A loop tryptophan, lying against the binder's first helix, is the landmark of this site on an NAD(P)-binding domain-containing protein from Pleosporales. The binder is a 71-residue minibinder. All structures, and all verdicts on whether a mutation strengthens, weakens or preserves binding, are computed rather than measured.

Target sequence: MTFKLILTGITGRIGGEVLQQSLKNPSVTSVIALARRPVPELASHPKLDLVVVKDFKQYPDELIAQLSGADGCIWCMTTPAGDPVLELEYPKSFAEVFAATLAGRGERFQYLHVTGAAVERNQSKPLWLKSSVRKIKGQGELQMIDFAKDPATNGLWETIIARPGGVVKRGTMFGEAAALVGGSSGWTIRSDELAVALIDAVMNGSEDQLLQPVALLNRGQQLIKKQVDTEDENK

Starting binder: DESEEKAFKKFYVALVKAAKSARKLKAEAAKTDPELLAKMDDPEDSFYFDEVDLFSDEVDVDKYTDSDFED

Predicted starting complex, target first:
Amino acid sequence: MTFKLILTGITGRIGGEVLQQSLKNPSVTSVIALARRPVPELASHPKLDLVVVKDFKQYPDELIAQLSGADGCIWCMTTPAGDPVLELEYPKSFAEVFAATLAGRGERFQYLHVTGAAVERNQSKPLWLKSSVRKIKGQGELQMIDFAKDPATNGLWETIIARPGGVVKRGTMFGEAAALVGGSSGWTIRSDELAVALIDAVMNGSEDQLLQPVALLNRGQQLIKKQVDTEDENK
Amino acid sequence: DESEEKAFKKFYVALVKAAKSARKLKAEAAKTDPELLAKMDDPEDSFYFDEVDLFSDEVDVDKYTDSDFED
């Protein structure tokens, strides 16, 4: 009934919607949003602590103490350029620092790393478009999967990978057309569908380590439909 | 594998072609239909793939041609 969430990338399309959906979710009782810069336009909320982290490779003891006891993390920080510092070093630094707080914990920490449908783990594969960024994000997936296997985690770190398709906003003209073209394939997903699927996966865990676009779409659609059906029954 | 990359290529270029068509519709609406134009200029109306908004006017849609689909 309680869940303390660490969230990154809140100014992005995915992380912003995850923030909004997690604040509305009664099972999420605390959200610590880690941002690189202040976000003055962000409305305050009793559940929300926005923390500006100047260097995602340096964690002061006060920040580590604040993060301690978190149940999971949704990592949405990424760039279109594929900057290796942001794509590889930042998530690794967070994981190393936070995993040290897990000792003696009875439950596994749920780390959900968001990448994208076109991400490629095989560094030798020739790619038609955006080869460097797609491969760096693939390295990031493998890095976080390998981290979960590191004996230093004492088996208390679980990594889930989410690869969403193209993200559109519900009710927009071209976004709804793209959702129609994408159909059930997962190549297009509405931001609210994706956000509720990510929150569900981090809270409840996942049978599959890798959530492909179709799995994210199906789960998000089911969760949104369930919310609508419950609201109709309560009327 | 190579079939997955070919499918990604087809999907990406189809979206770019759709963006080209949307720009033409926007230009025509600017002349004759202010209500439709206002709906087309919605900043929330975006398609984010790998943190790139493919509906943005800043994307160079003209660099993709039908030959990009040739095997």
């Amino acid at each position: 009934m309680t869940f303390k969430l660490i969230l990154t990338g809140i100014t992005g399309r995915i992380g912003g919607e995850v923030l909004q959906q997690s604040l509305k979710n009664p099972s999420v009782t605390s959200v610590i949003a880690l941002a690189r810069r202040p976000v003055p336009e962000l409305a305050s909320h009793p559940k929300l602590d926005l923390v500006v982290v100047k260097d995602f490779k340096q964690y002061p003891d006060e920040l580590i103490a604040q993060l301690s006891g978190a149940d999971g993390c949704i990592w949405c920080m990424t760039t279109p350029a594929g900057d290796p510092v942001l794509e590889l070093e930042y998530p690794k630094s967070f994981a190393e620092v936070f995993a040290a707080t897990l000792a003696g914990r009875g439950e596994r920490f749920q780390y959900l790393h968001v990448t994208g449908a076109a991400v490629e783990r095989n560094q030798s594969k020739p790619l038609w478009l955006k080869s460097s960024v797609r491969k760096i994000k693939g390295q990031g997936e493998l890095q976080m999967i390998d981290f979960a296997k590191d004996p230093a985690t004492n088996g208390l770190w679980e990594t889930i990978i989410a690869r969403p398709g193209g993200v559109v906003k519900r009710g927009t003209m071209f976004g709804e057309a793209a959702a129609l073209v994408g159909g059930s394939s997962g190549w297009t997903i509405r931001s609210d569908e994706l956000a509720v699927a990510l929150i569900d996966a981090v809270m409840n865990g996942s049978e599959d380590q890798l959530l492909q676009p179709v799995a994210l779409l199906n789960r998000g659609q089911q969760l949104i439909k369930k919310q609508v059906d419950t609201e109709d029954e309560n009327k | 594998d190579e079939s997955e990359e070919k499918a990604f290529k087809k999907f990406y270029v189809a979206l770019v072609k759709a963006a080209k068509s949307a720009r033409k519709l926007k230009a025509e609406a600017a002349k004759t239909d202010p209500e439709l134009l206002a709906k087309m200029d919605d900043p929330e109306d975006s398609f984010y793939f790998d943190e790139v908004d493919l509906f943005s006017d800043e994307v160079d849609v003209d660099k993709y041609t039908d030959s990009d689909f040739e095997d």

That tryptophan is target W128, touched by binder E5, F8, K9 and Y12, among others. Further along, a binder loop carrying F47, Y48 and F49 runs beside the target strand from G166 to V168. Each step alters the current lead, the best design so far, and its mutations are kept only if it ranks higher.

Problem: What does E28→A do in the binder's first helix?

Solution: The predicted effect is neutral, and the starting design remains the current lead. Neither glutamate nor alanine makes a lasting contact with the target, so the charge here seems dispensable.

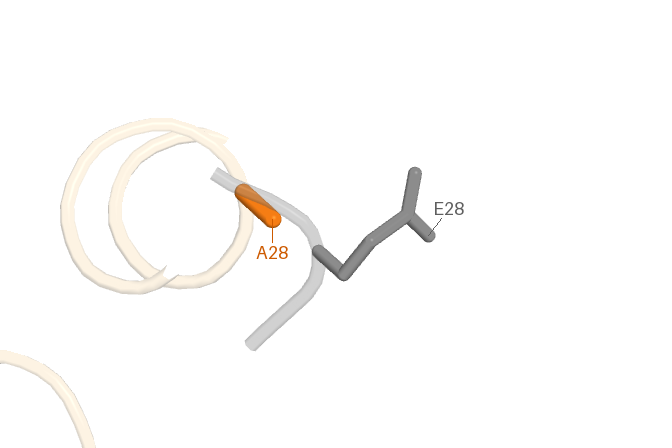
E28→A, with the old side chain gray and the new one orange; target residues, blue in close-ups, are too distant to appear here. Each close-up shows one of several predicted models, with close polar atoms joined by dashes; some don't hold up in repeat predictions, and the text doesn't count them.

Problem: How does A18→L, in the same helix, fare?

Solution: It ranks far higher and becomes the current lead. Alanine has no steady partner, whereas leucine reaches A177 and A178 on a target helix. The longer nonpolar side chain probably fills space over these small hydrophobic residues. Binder K26 also gains contact with target F174, and binder E44 forms a salt bridge with target K169.

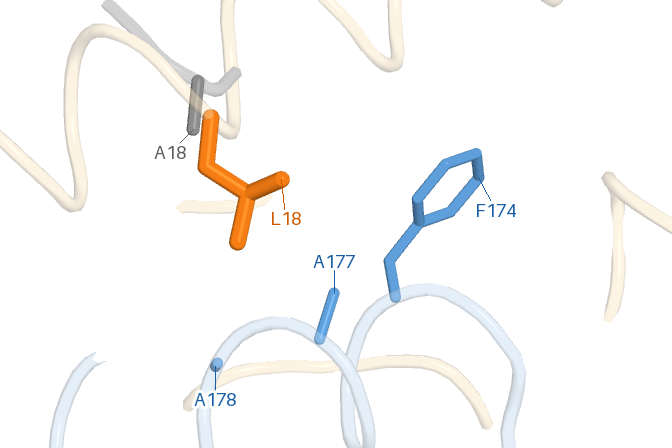
A18→L beside target F174, A177 and A178.

Problem: What follows from the paired loop mutations V52→W + Y64→V?

Solution: The variant is predicted to bind worse. Position 52 trades target P80 for K130, while position 64 loses its packing against target L129. Either change could be responsible.

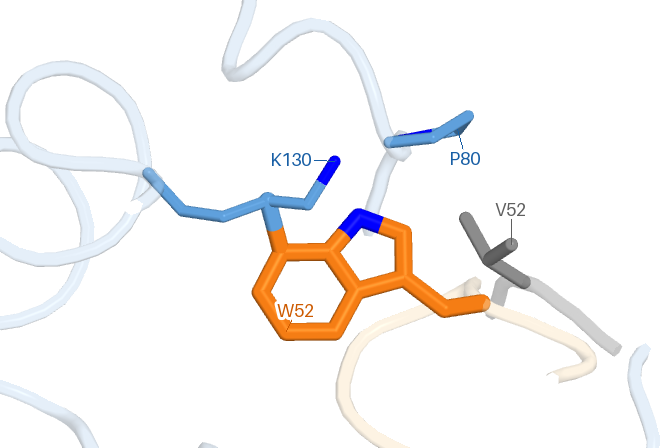
V52→W with target P80 and K130.

Problem: And V52→S by itself?

Solution: It ranks lower. Valine rests against target P80, but serine only grazes target R13, and the binder shifts. Both replacements at position 52 give up the proline, suggesting that this compact nonpolar contact is useful in the current lead.

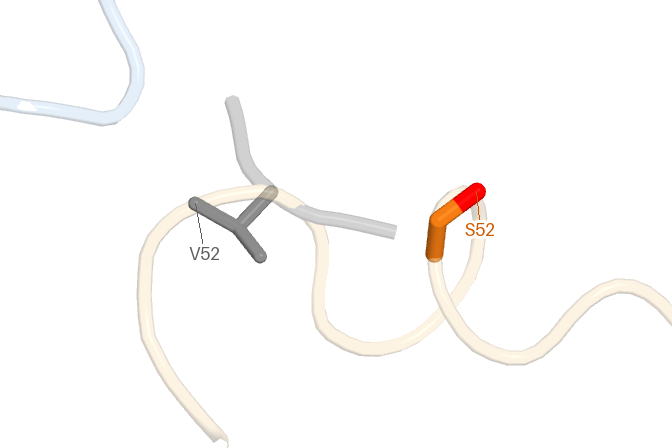
V52→S, with the old binder laid onto the new pose and no target residue near enough to draw.

Problem: What happens with F47→H, in the loop beside the target strand?

Solution: The predicted effect is negative. Phenylalanine lies against target G166, V168, A178 and T188; histidine leaves them and merely brushes target R13 as the binder repositions. This largely nonpolar patch probably suits a hydrophobic ring better than a smaller, polar one.

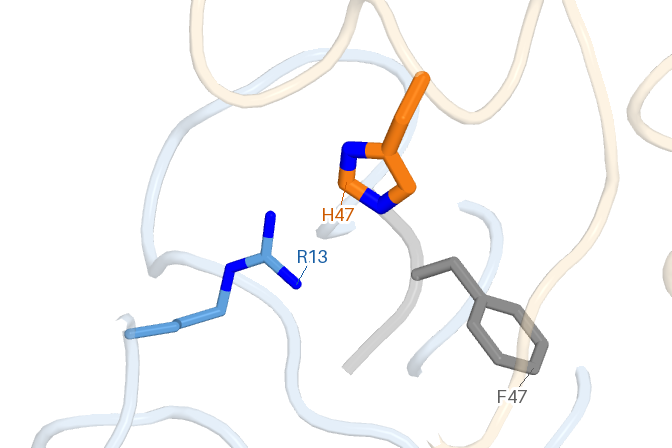
F47→H near target R13, with the old binder laid onto the new pose.

Problem: Back in the first helix, does A14→G matter?

Solution: Yes, it gives a poorer predicted binder. A faint contact with target V181 disappears. That alone explains little, but glycine's flexibility may also destabilize the helix.

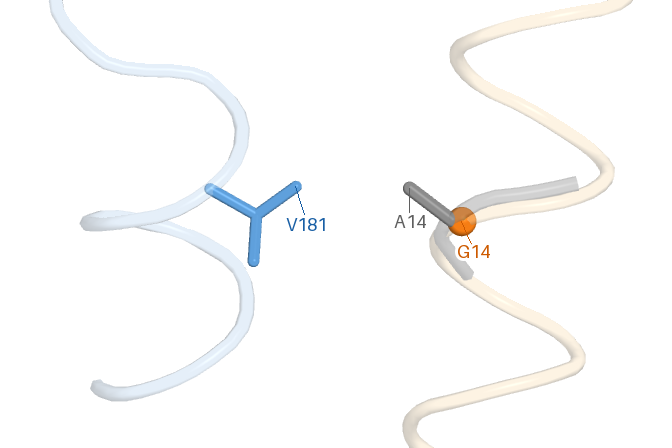
A14→G next to target V181.

Problem: What about F11→M + F69→P, one in the first helix and one in the tail?

Solution: The pair ranks higher and is carried forward. Position 11 keeps target W187 and exchanges V181 for G182, while position 69 has no stable contact before or after. The binder resettles, bringing its L15 against target T188 and its D41 against target T172 and the M173 backbone, though its E44 loses the salt bridge. This step cannot assign credit to either mutation.

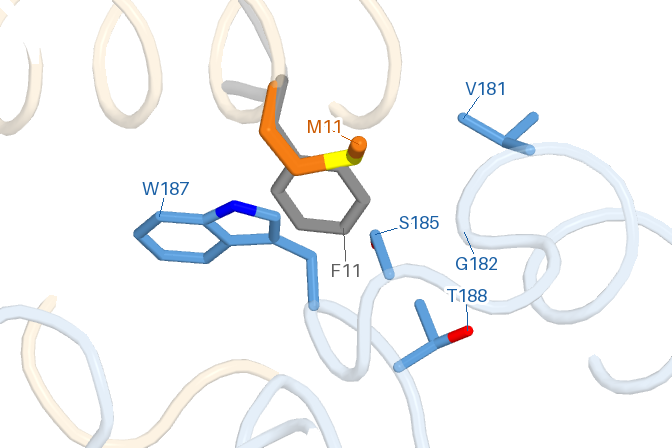
F11→M among target V181, G182, S185, W187 and T188.

Problem: How does the first helix respond to F8→W?

Solution: The design is predicted to bind far worse. Tryptophan retains phenylalanine's partners, target A118, W128, R134 and W187, and adds L129. However, binder M11 loses target G182, and binder F49 loses target A118. The larger ring may crowd its neighbours out of their packing.

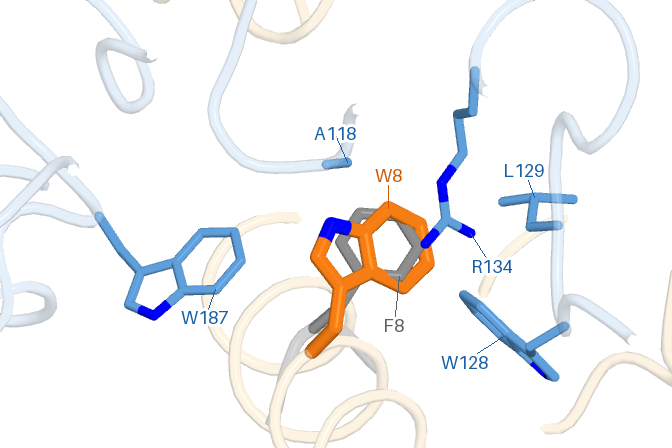
F8→W amid target A118, W128, L129, R134 and W187.

Problem: What if two loop tyrosines lose their hydroxyls, through Y48→F + Y64→F?

Solution: The result ranks lower. Position 48 keeps target R13 and its backbone hydrogen bond with target V167, but stops packing against that valine. Position 64 loses a light touch on target W128, and binder D45 loses a salt bridge to R13. Either hydroxyl could matter.

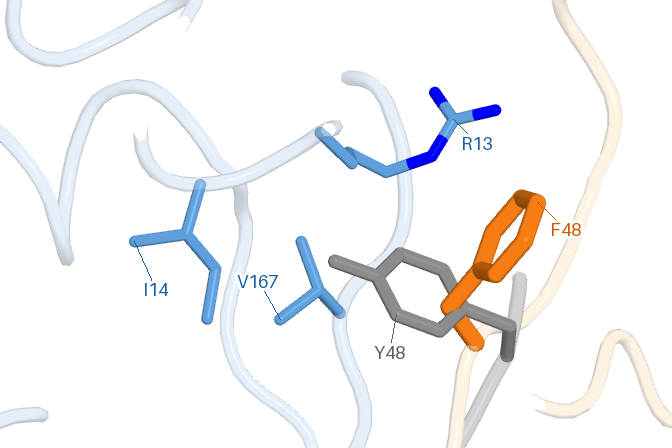
Y48→F with target R13, I14 and V167.

Problem: Where does the nearby loop mutation S46→Q rank?

Solution: Far lower than the current lead. Serine's backbone bonds to the backbone of target K169, whereas glutamine packs against and hydrogen bonds to target R13. The binder moves, and its D41 lets go of target T172 and M173. The longer side chain appears to disturb how the loop sits.

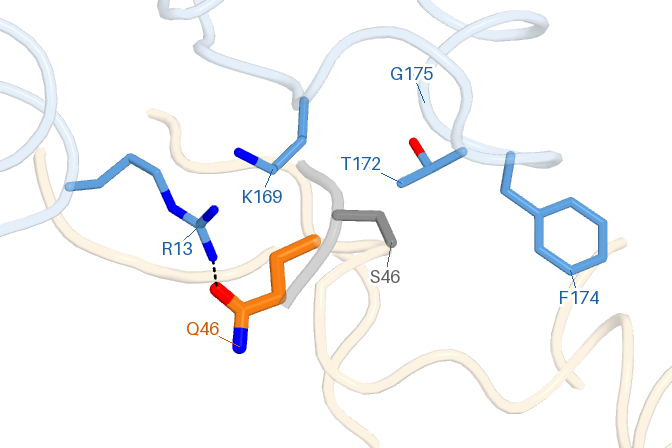
S46→Q with target R13, K169, T172, F174 and G175.

Problem: What does an aliphatic side chain do at position 48, with Y48→L?

Solution: The predicted effect is strongly negative. Leucine meets target F174 in a shifted pose, giving up tyrosine's packing on target R13 and V167 and the backbone bond to V167. A flat ring against the arginine may be what keeps this loop aligned with the strand.

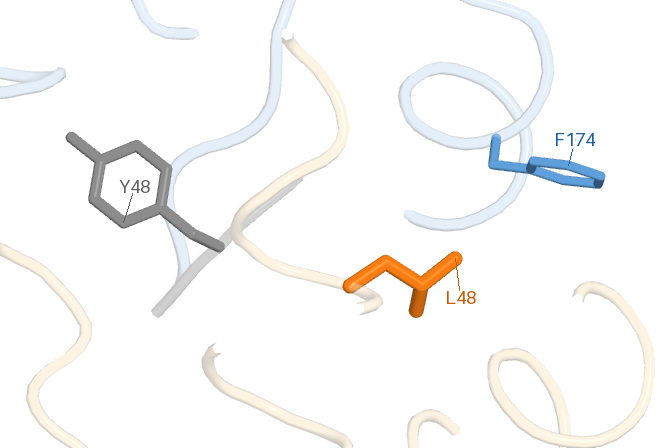
Y48→L near target F174, with the old binder laid onto the new pose.

Problem: What comes of A22→Y in the first helix?

Solution: It is a better predicted binder and takes over as the current lead. Alanine touches only target F174, while tyrosine covers M173 too. Binder L18 and A19 also close on F174, although some packing elsewhere is lost. The broad ring plausibly buries more of these hydrophobic target side chains.

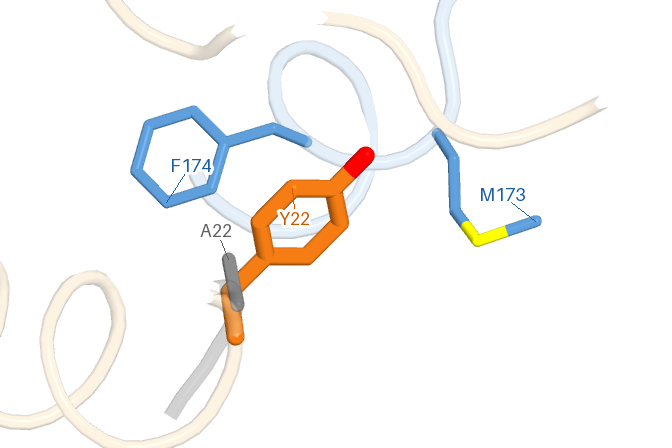
A22→Y beside target M173 and F174.

Problem: How does tyrosine fare in the loop, as S46→Y?

Solution: This design ranks far lower. Tyrosine leans on target K169, but serine's backbone bond to it and contact with target T172 are gone. Binder F47 and F49 lose target A178 and A118, respectively, and new contacts from binder D50 apparently do not compensate. As with glutamine, size seems to be the difficulty.

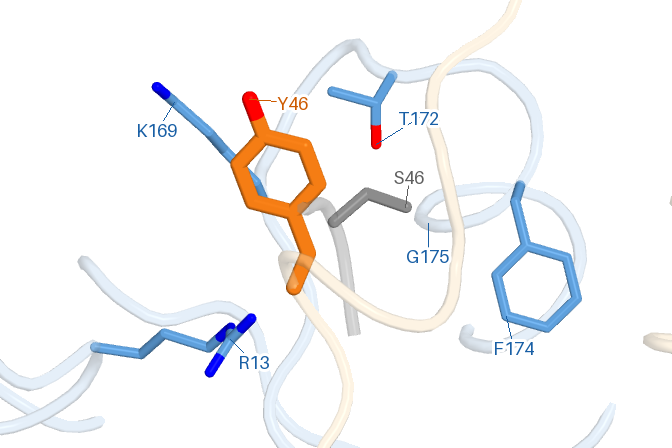
S46→Y with target R13, K169, T172, F174 and G175.

Problem: What is the effect of D41→Q, earlier in that loop?

Solution: The variant is predicted to bind worse. Aspartate contacts target T172 and F174 and hydrogen bonds to the backbone of M173 and F174; glutamine keeps only T172. A short, negatively charged side chain is probably better suited to the free backbone NH groups at the start of this target helix.

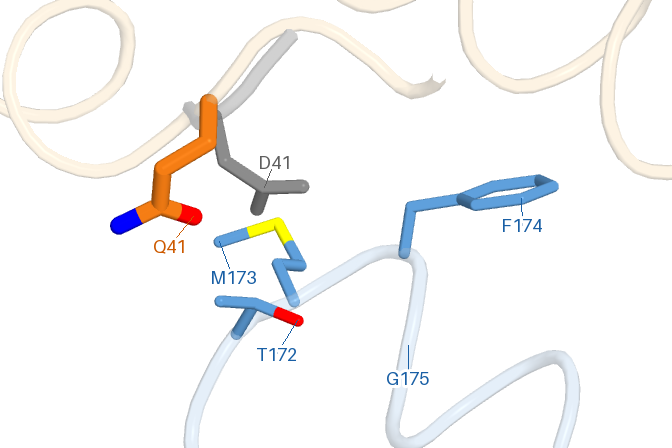
D41→Q alongside target T172, M173, F174 and G175.

Problem: What if M11→F restores the original helix residue?

Solution: Predicted binding is about the same, so methionine stays. Both residues touch target V181 and W187, with phenylalanine reaching T188 instead of G182. Either hydrophobic side chain seems adequate here, which cautions against crediting methionine alone for the earlier paired gain.

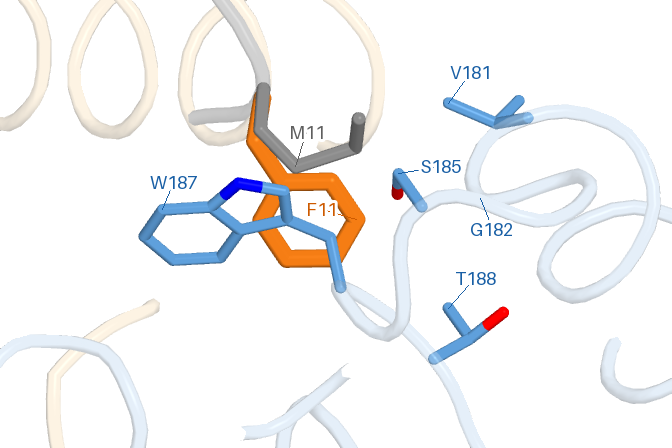
M11→F among target V181, G182, S185, W187 and T188.

Problem: How does a larger ring in the loop, Y48→W, compare?

Solution: It ranks about level, and tyrosine is retained. Tryptophan preserves both the packing against target R13 and the backbone bond with target V167. This fits a preference for an aromatic ring, perhaps one bearing a polar group, though phenylalanine was never tested alone.

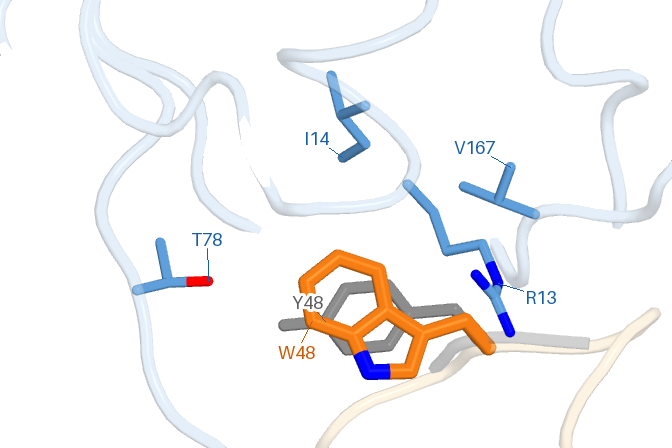
Y48→W with target R13, I14, T78 and V167.

Problem: What does shortening a loop acid, E51→D, achieve?

Solution: It yields a poorer predicted binder. Glutamate lies against target A118 and R134. Aspartate leaves R134, contacts target G116, A118 and K137, and hydrogen bonds to the backbone of A118 and V119. Meanwhile binder A7, F49 and D50 lose target W187, A118 and P80, respectively. Those losses may outweigh the new bonds.

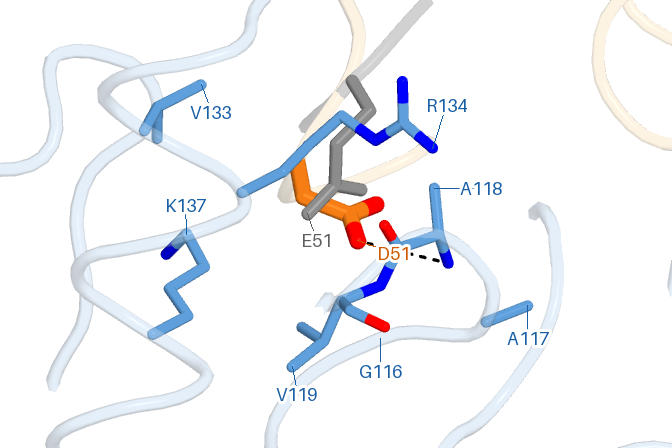
E51→D with target G116, A118, V119, R134 and K137 among its neighbours.

The best design overall carries F11→M + A18→L + A22→Y + F69→P. It is predicted to bind far better than the start, and its interface is modelled with confidence.

Final binder: DESEEKAFKKMYVALVKLAKSYRKLKAEAAKTDPELLAKMDDPEDSFYFDEVDLFSDEVDVDKYTDSDPED

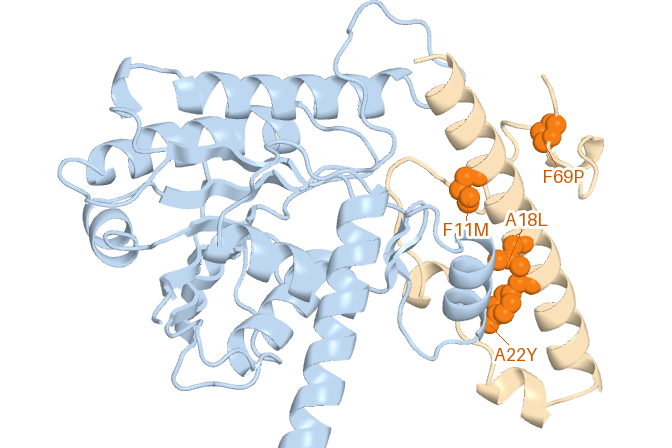
The whole final complex, with the target pale blue, the binder pale orange and side chains that differ from the start as orange spheres.

What, then, does this target want? Along the binder's first helix, the predictions favor a hydrophobic face: phenylalanine at 8 against target W128 and W187, methionine or phenylalanine at 11, leucine at 18 over target A177 and A178, and tyrosine at 22 against target M173 and F174. Leucine at 18 gives the clearest single gain.

In the binder's loop, they favor aspartate at 41 and a small serine at 46, both bonding to the target backbone, followed by phenylalanine at 47 on the nonpolar patch and tyrosine or tryptophan at 48 against target R13. Glutamate is preferred to aspartate at 51, and valine to serine at 52.

The predictions argue most strongly against extra bulk at binder positions 8 and 46 and against removing the ring at 48. They also disfavor glycine at 14 and histidine at 47. A larger side chain seems to help where it reaches uncovered hydrophobic surface while leaving the loop's backbone pairing with the target intact.